# Shaping a minibinder against a cupredoxin domain

A loop phenylalanine, flanked in sequence by two arginines, marks this site on a cupredoxin domain-containing protein from Roseobacteraceae. What should a 63-residue minibinder set against it? All structures and binding effects described here are computed, not measured.

Target: MRKLTDTINRRVFGALLGAKLGVLATGASAYTRSLNQRSQAHTVTIKRFRFVPEHLEIKVGDIVEWVNEDNAPHTATEDNVVWDTGNLEKSEWAQIEFKEAATYNYICAYHPHMKGTLTVLA

Starting binder: RPLPLRPSQRAMANFFRYWGEKNGVPASAVEAFIEQAVREDAGEEDPNEAEYRAFLRLERLAQ

Co-folded model of the target and the binder:
């Protein structure tokens, strides 16, 4: 069973950038296919005690960054705690890479009415 | 006599106690605040907004 929480890093060097799409230029088909398999980064903003966007779809290998814009601390904690950003004070952020297809429901551990969903597509 | 808190209300109350203590709000003021916030939550159709507005009021008490 693979765990995703070991990829949390508050001090991650710059975000990983997503693959390019229809920019397949030339005989780089295999190369472009490799680039298209590169992770993309997505941002969930935490503000006014909400996750924005509340529902997010990503692909296996993508990275999600939660950024807290509230003065109150928050977390993004999966319902069974298979992953957790930990405590995010104002302006703090955390990144998690998702390596398996799944659908997750998550909350803020301080404020359980704050709910989000994350769908990781194969 | 107040009813027992629901699990989500307990989490909110615990957060307000933690934050209030950290930010210098007297414990008695925090407890009175929680009681009022729980009453307001029972009537709210948007609980996220209710919690956010309650936090703004608690933040004001710390100033």

The binder presents two helices. On helix 1, A11 rests against target P112, F15 against target P73, Y110 and H111, and K22 pairs with target E89. On helix 3, N48, E51, Y52 and F55 gather around the phenylalanine, target F49, while E49 pairs with target R48. Every substitution is in the binder, and each variant is compared with the working design, the best so far.

## P47M

Is the P47M variant predicted to outperform the starting design at binding?

Result: No, it underperforms and is set aside. Binder P47, at the start of helix 3, lies against target H113, which methionine only grazes. Neighbouring N48 gains packing on target F49 but loses its hydrogen bond to the H113 backbone. A looser hold on H113 may explain the decline.

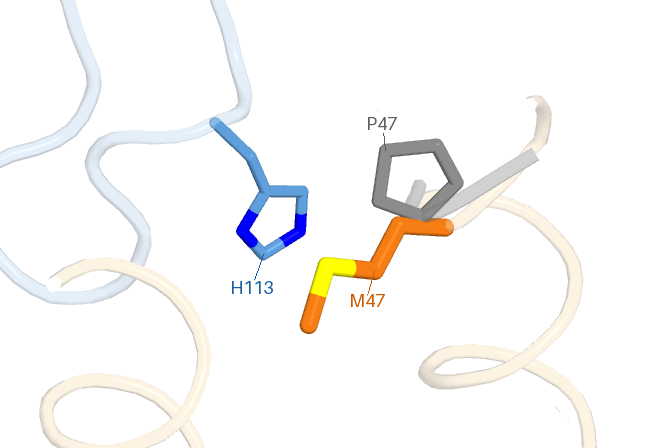
P47M beside target H113, with the old side chain gray, the new one orange and the target blue. These views use one predicted model apiece and draw its polar contacts as dashes; only those that persist from model to model count as bonds in the text.

## S8A and F55Y

If we make S8A and F55Y, do we lose predicted affinity?

Result: Yes, it falls sharply, and no reliable binding pose emerges. Binder S8 only brushes target H113, whereas F55 sits against target F49, N71 and A72. An added hydroxyl may fit poorly there, though the pair cannot be separated.

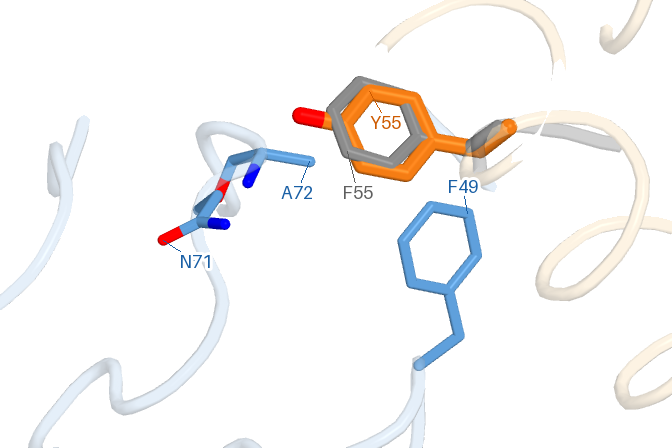
F55Y with target F49, N71 and A72.

## F33L, A42P, Y52F and E59W

Statement: F33L, A42P, Y52F and E59W would impair recognition of the target. True?

Result: Not true; predicted recognition improves, and this becomes the working design. Binder positions 33, in helix 2, and 42, in a loop, make no lasting target contact. F52 keeps the tyrosine's packing on target R48 and F49, while W59 trades a hydrogen bond to target N71 for packing against it. Elsewhere, binder F15 reaches target A72, W19 reaches P73 and N48 reaches F49. Broader packing may help, but no single substitution earns the credit.

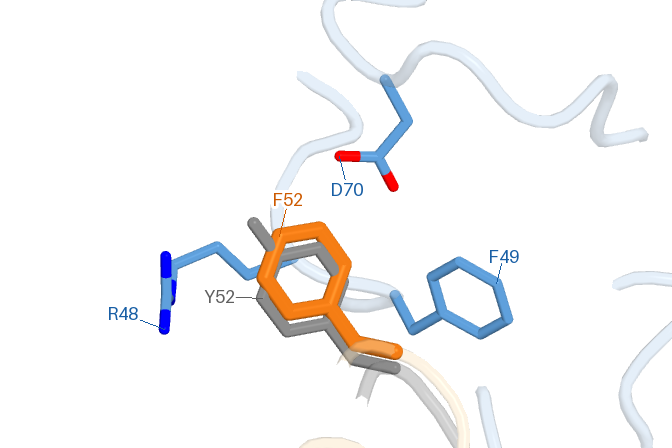
Y52F with target R48, F49 and D70.

## L56E

Does L56E reduce predicted binding to the target?

Result: No, it increases it, and E56 joins the working design. Leucine on helix 3 scarcely reaches target N71, but glutamate hydrogen-bonds to it. A carboxylate is a natural partner for an asparagine amide, and this apparently outweighs binder F15 losing touch with target A72.

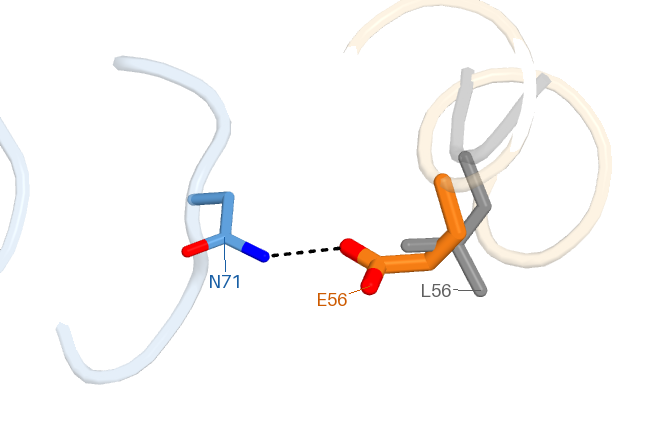
L56E with target N71.

## N48T

Is the N48T variant expected to outperform the working design?

Result: No, it underperforms badly. Binder N48 hydrogen-bonds to the backbone of target F49 and packs against F49, R50 and H113. Threonine keeps the packing on F49 and R50 but loses the bond and H113. Its shorter, branched side chain probably cannot match the amide's reach.

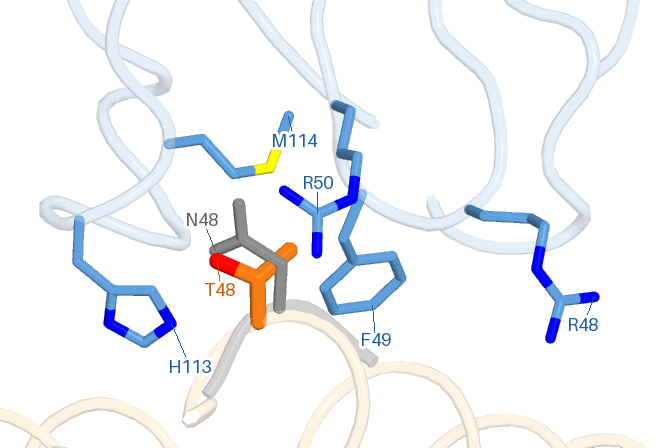
N48T with target R48, F49, R50, H113 and M114.

## F15V and F52Y

If we make F15V and F52Y, does modelled affinity drop?

Result: No, it is about level, and the working design stays. Valine retains target P73 and Y110 but loses H111, while Y52 adds a hydrogen bond to target R48. Binder Y18 and K22 engage target E89, and F55 reaches P73, but N48 loses its bond to the F49 backbone. Gains and losses may cancel.

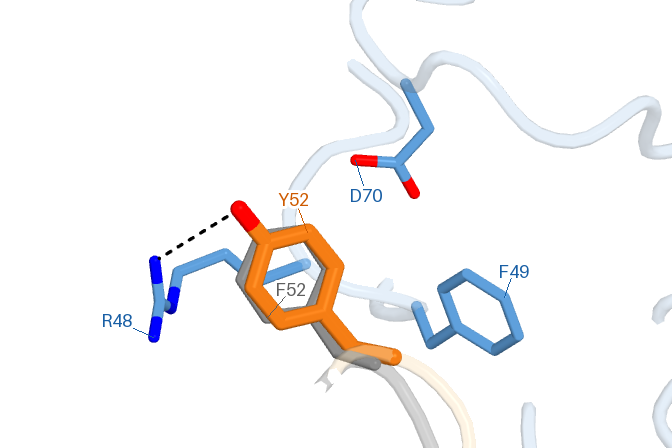
F52Y with target R48, F49 and D70.

## E51A, F55L, E56K and W59Y

Statement: E51A, F55L, E56K and W59Y would impair recognition. True?

Result: True, predicted recognition suffers severely, with no dependable pose. Binder E51 had hydrogen-bonded to target H113 and, like F55, packed on F49; E56 and W59 had engaged target N71. So much of helix 3 changes that no one loss can be blamed.

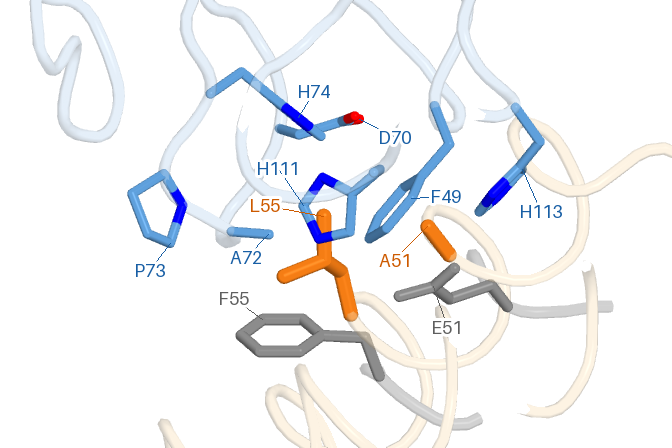
F55L and E51A overlaid on the earlier design's pose, near target F49, A72, P73, H111 and H113.

## F15S and E49Y

Do F15S and E49Y reduce computed binding?

Result: Yes, greatly. Serine hydrogen-bonds to target H111 but gives up the phenyl ring's packing on P73, Y110 and H111. Tyrosine hardly meets target R48, with which glutamate formed a salt bridge. New bonds from binder K22 to target E89 and from N48 to the H113 backbone do not appear to compensate.

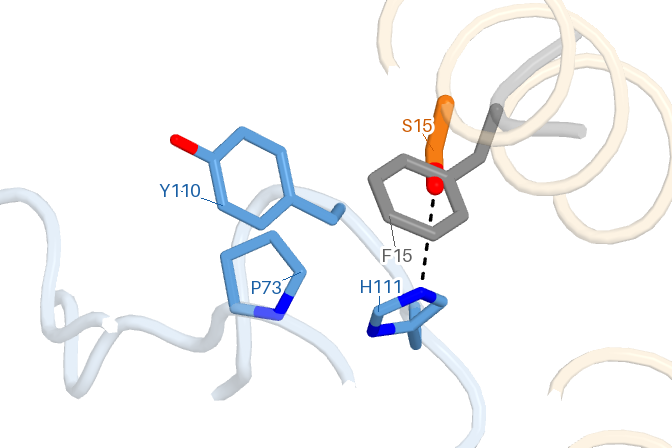
F15S with target P73, Y110 and H111.

## A27P

Does the A27P variant outperform the working design in predicted binding?

Result: No, they perform alike, so alanine stays. Neither residue at this helix 2 position keeps contact with the target, which fits the neutral outcome.

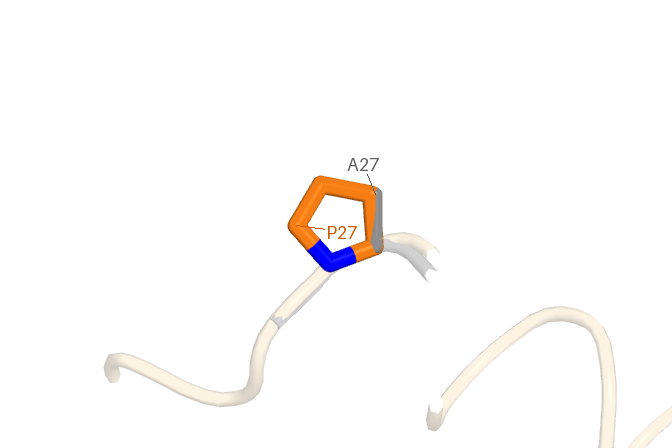
A27P, with no target residue near enough to draw.

## N48E, E51F, F52Y and W59R

If we make N48E, E51F, F52Y and W59R, should we expect to lose affinity?

Result: Yes, a steep fall is predicted, and no credible pose is found. Glutamate cannot donate a hydrogen bond as binder N48 can, and phenylalanine cannot replace the bond from E51 to target H113. Either may matter, as may disturbing F52 against target F49 or W59 against N71.

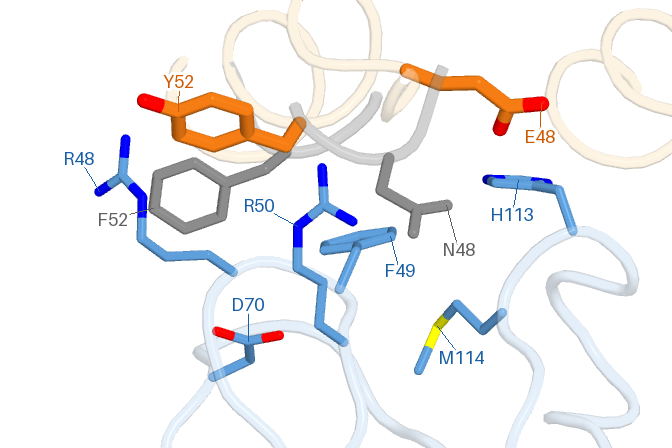
F52Y and N48E overlaid on the earlier design's pose, near target R48, F49, R50, D70 and H113.

## N14R and P47M

Statement: N14R and P47M would impair recognition. True?

Result: Not true; modelled recognition improves, and both enter the working design. Binder position 14, on helix 1, has no persistent target contact before or after. Here P47 only grazes target H113, while methionine packs against it. Binder F15 regains target A72, although D46 loses its salt bridge to target R50. P47M alone did worse in the starting design, so its value may depend on context, or N14R may help indirectly.

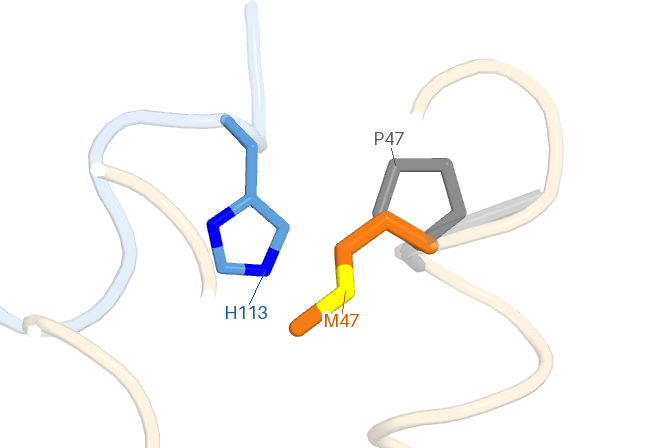
P47M with target H113.

## F15L, N48S, E49R and F55L

Do F15L, N48S, E49R and F55L reduce expected binding?

Result: Yes, drastically, leaving no trustworthy pose. Leucines replace the rings against target P73 and F49, serine shortens the side chain that bonded to the F49 backbone, and arginine replaces the partner of target R48. Any of these could contribute.

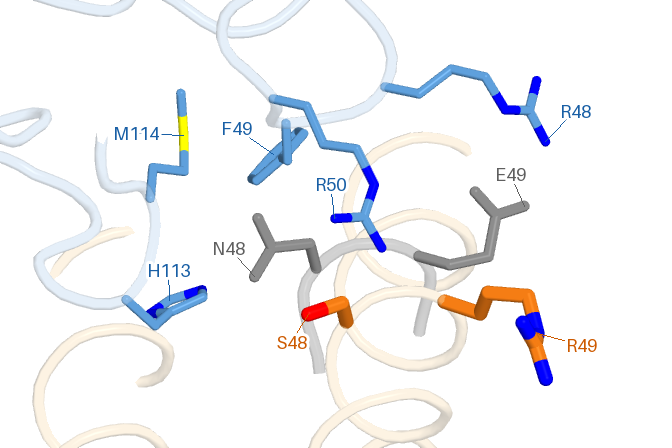
N48S and E49R overlaid on the earlier design's pose, near target R48, F49, R50 and H113.

## S8Y and E49R

Is the variant with S8Y and E49R predicted to outperform the working design?

Result: No, it underperforms. Binder S8 now packs on target H113, and tyrosine does too. Arginine, however, forfeits the salt bridge to target R48 and finds no stable replacement. Binder F15 also loses target A72, while R53 no longer sits near the like-charged R48. The broken charge pair is a plausible cause, though it is not isolated.

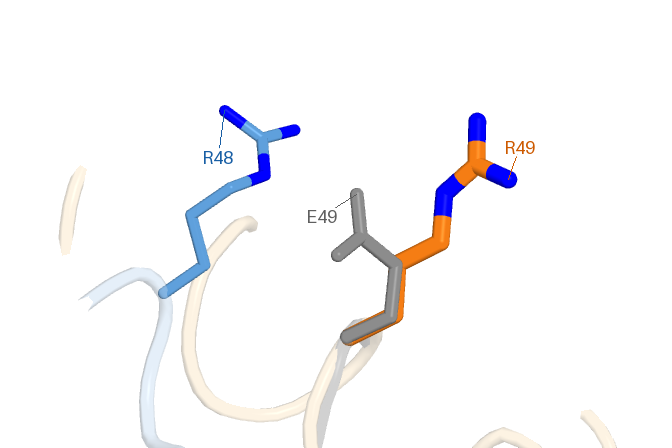
E49R with target R48.

## F15V, E51L, F55L and W59N

If we make F15V, E51L, F55L and W59N, do we lose computed affinity?

Result: Yes, heavily, and the pose becomes uncertain. Aromatic side chains vanish from against target P73, F49 and N71, and leucine cannot hydrogen-bond to target H113. F15V was tolerated alongside F52Y, which casts suspicion on the helix 3 substitutions without proving the case.

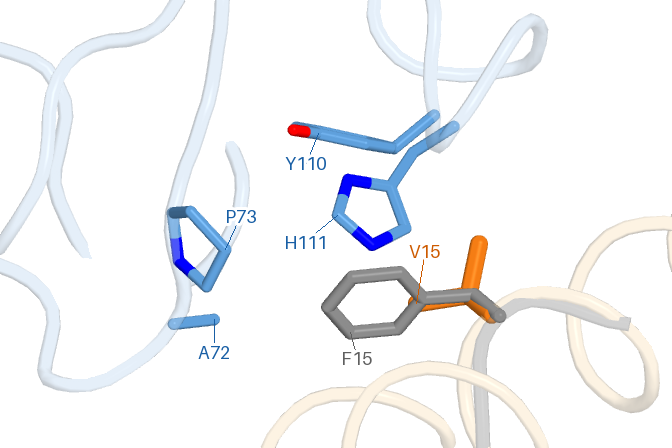
F15V overlaid on the earlier design's pose, near target A72, P73, Y110 and H111.

## N48A and E49P

Statement: N48A and E49P would impair recognition. True?

Result: True, predicted recognition is much poorer. Alanine still touches target F49 and R50 but cannot make the backbone hydrogen bond. Proline abandons target R48 and just skims R50. Binder D46 recovers its salt bridge to R50, but F15 loses target A72 and W19 loses P73. As with N48T, packing at position 48 seems insufficient by itself.

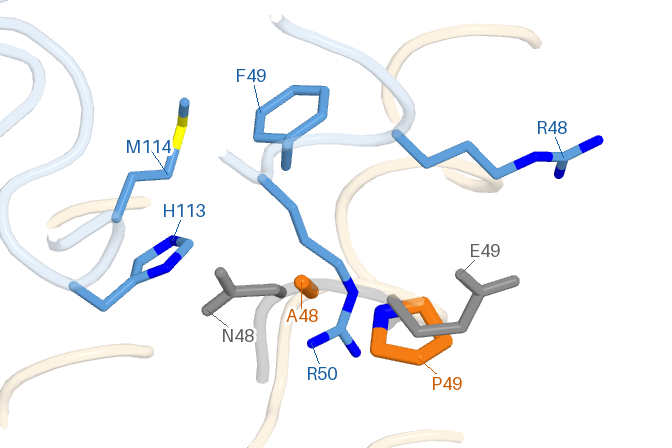
N48A and E49P with target R48, F49, R50, H113 and M114.

## A11N, N48Y, F52L and E56L

Do A11N, N48Y, F52L and E56L reduce modelled binding?

Result: Yes, markedly, with no convincing pose. Larger residues replace binder A11 against target P112 and N48 against F49 and R50. Leucines displace the F52 ring from target R48, F49 and D70 and remove the E56 bond to N71. Crowding and lost contacts may both contribute.

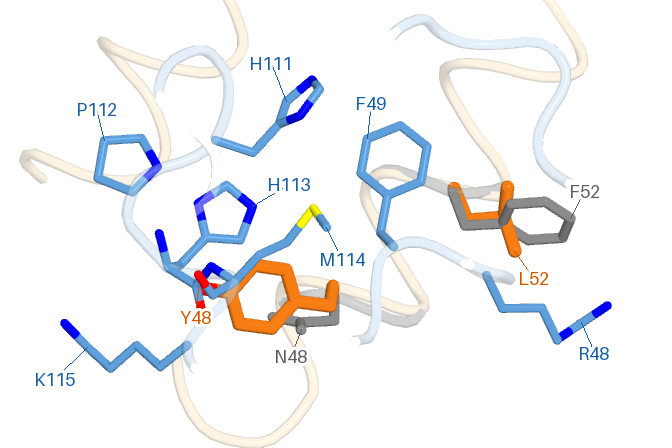
N48Y and F52L overlaid on the earlier design's pose, near target R48, F49, P112 and H113.

## F15K

Is the F15K variant expected to outperform the working design?

Result: No, it falls far short and yields no reliable pose. Binder F15 covers target A72, P73, Y110 and H111. Lysine probably suits this largely nonpolar patch poorly, since burying a charge without a partner is costly.

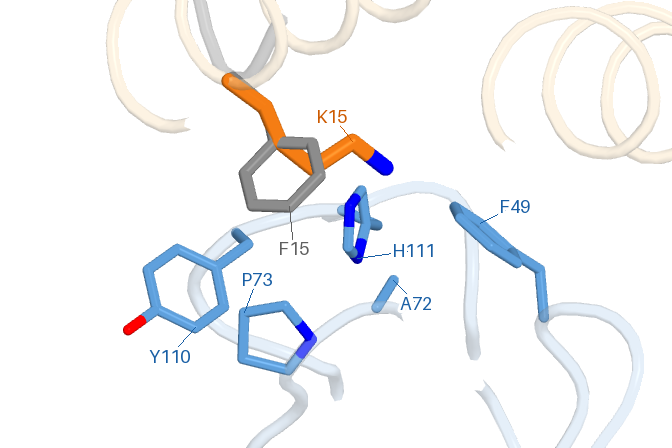
F15K overlaid on the earlier design's pose, near target F49, A72, P73, Y110 and H111.

## F15Y and F52Y

If we make F15Y and F52Y, do we lose predicted affinity?

Result: Yes, a great deal. Binder Y15 retains target P73, Y110 and H111, losing only A72, and Y52 retains target R48, F49 and D70. These contacts do not explain so large a drop. F52Y was tolerated with F15V, so the hydroxyl at position 15 is a suspect, although the background has since changed.

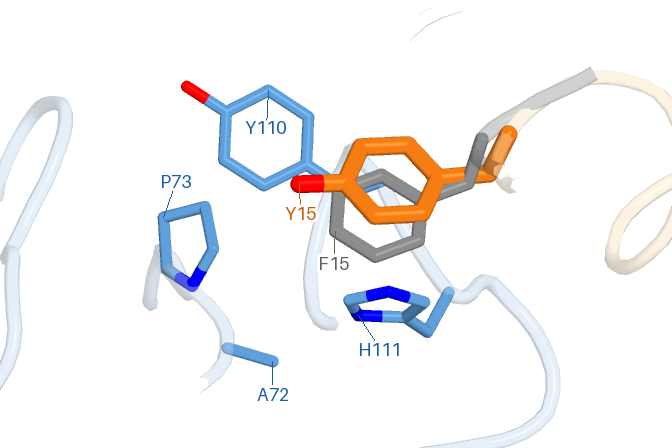
F15Y with target A72, P73, Y110 and H111.

## F15V, N48K, E49V and E56N

Statement: F15V, N48K, E49V and E56N would impair recognition. True?

Result: True, computed recognition is severely impaired, and no pose is convincing. Binder position 15 shrinks, and the residues bonding to target F49, R48 and N71 all change. Adding a positive charge and removing a negative one beside the target's arginines may be especially unfavorable.

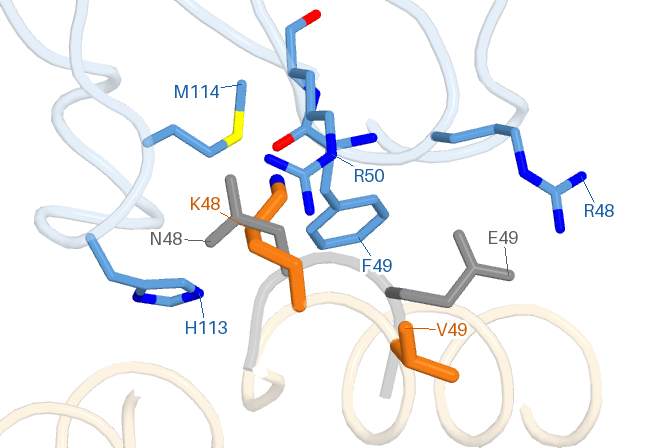
N48K and E49V overlaid on the earlier design's pose, near target R48, F49, R50 and H113.

## The resulting design

The best design carries N14R, F33L, A42P, P47M, Y52F, L56E and E59W. It is predicted to bind far better than the starting binder, with a confidently modelled interface.

Final binder: RPLPLRPSQRAMARFFRYWGEKNGVPASAVEALIEQAVREDPGEEDMNEAEFRAFERLWRLAQ

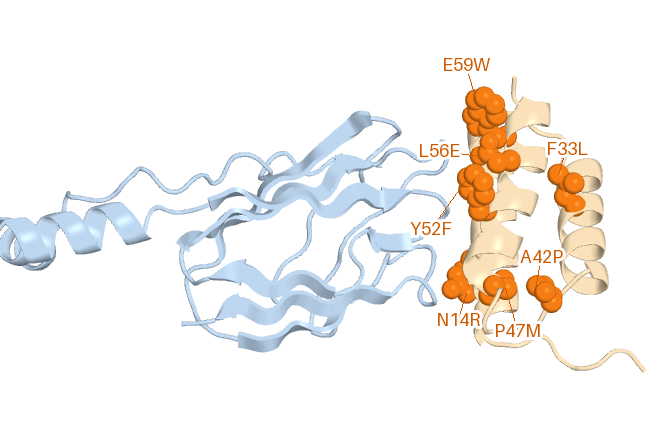
The whole final complex, with the target pale blue, the binder pale orange and side chains that differ from the start as orange spheres.

## What does this target want from a binder?

Around target F49, the predictions favor asparagine at binder position 48, bonding to the backbone, and phenylalanine at 52 and 55, with tyrosine sometimes tolerated at 52. They favor glutamates at 49 for target R48, at 51 for H113 and at 56 for N71, with W59 packing alongside. Single substitutions support N48 and E56; the case for 49, 51, 52, 55 and 59 rests on combined changes.

On helix 1, they favor phenylalanine at 15 over the patch around target P73, although valine is tolerated in one combination. Binder A11, W19 and K22 complete that face against target P112, P73 and E89. M47 against target H113 appears useful only in some settings.

The predictions argue against charged or hydroxyl-bearing residues at binder position 15, replacing N48, adding positive charge opposite the target's arginines, and stripping several contacts from helix 3 at once.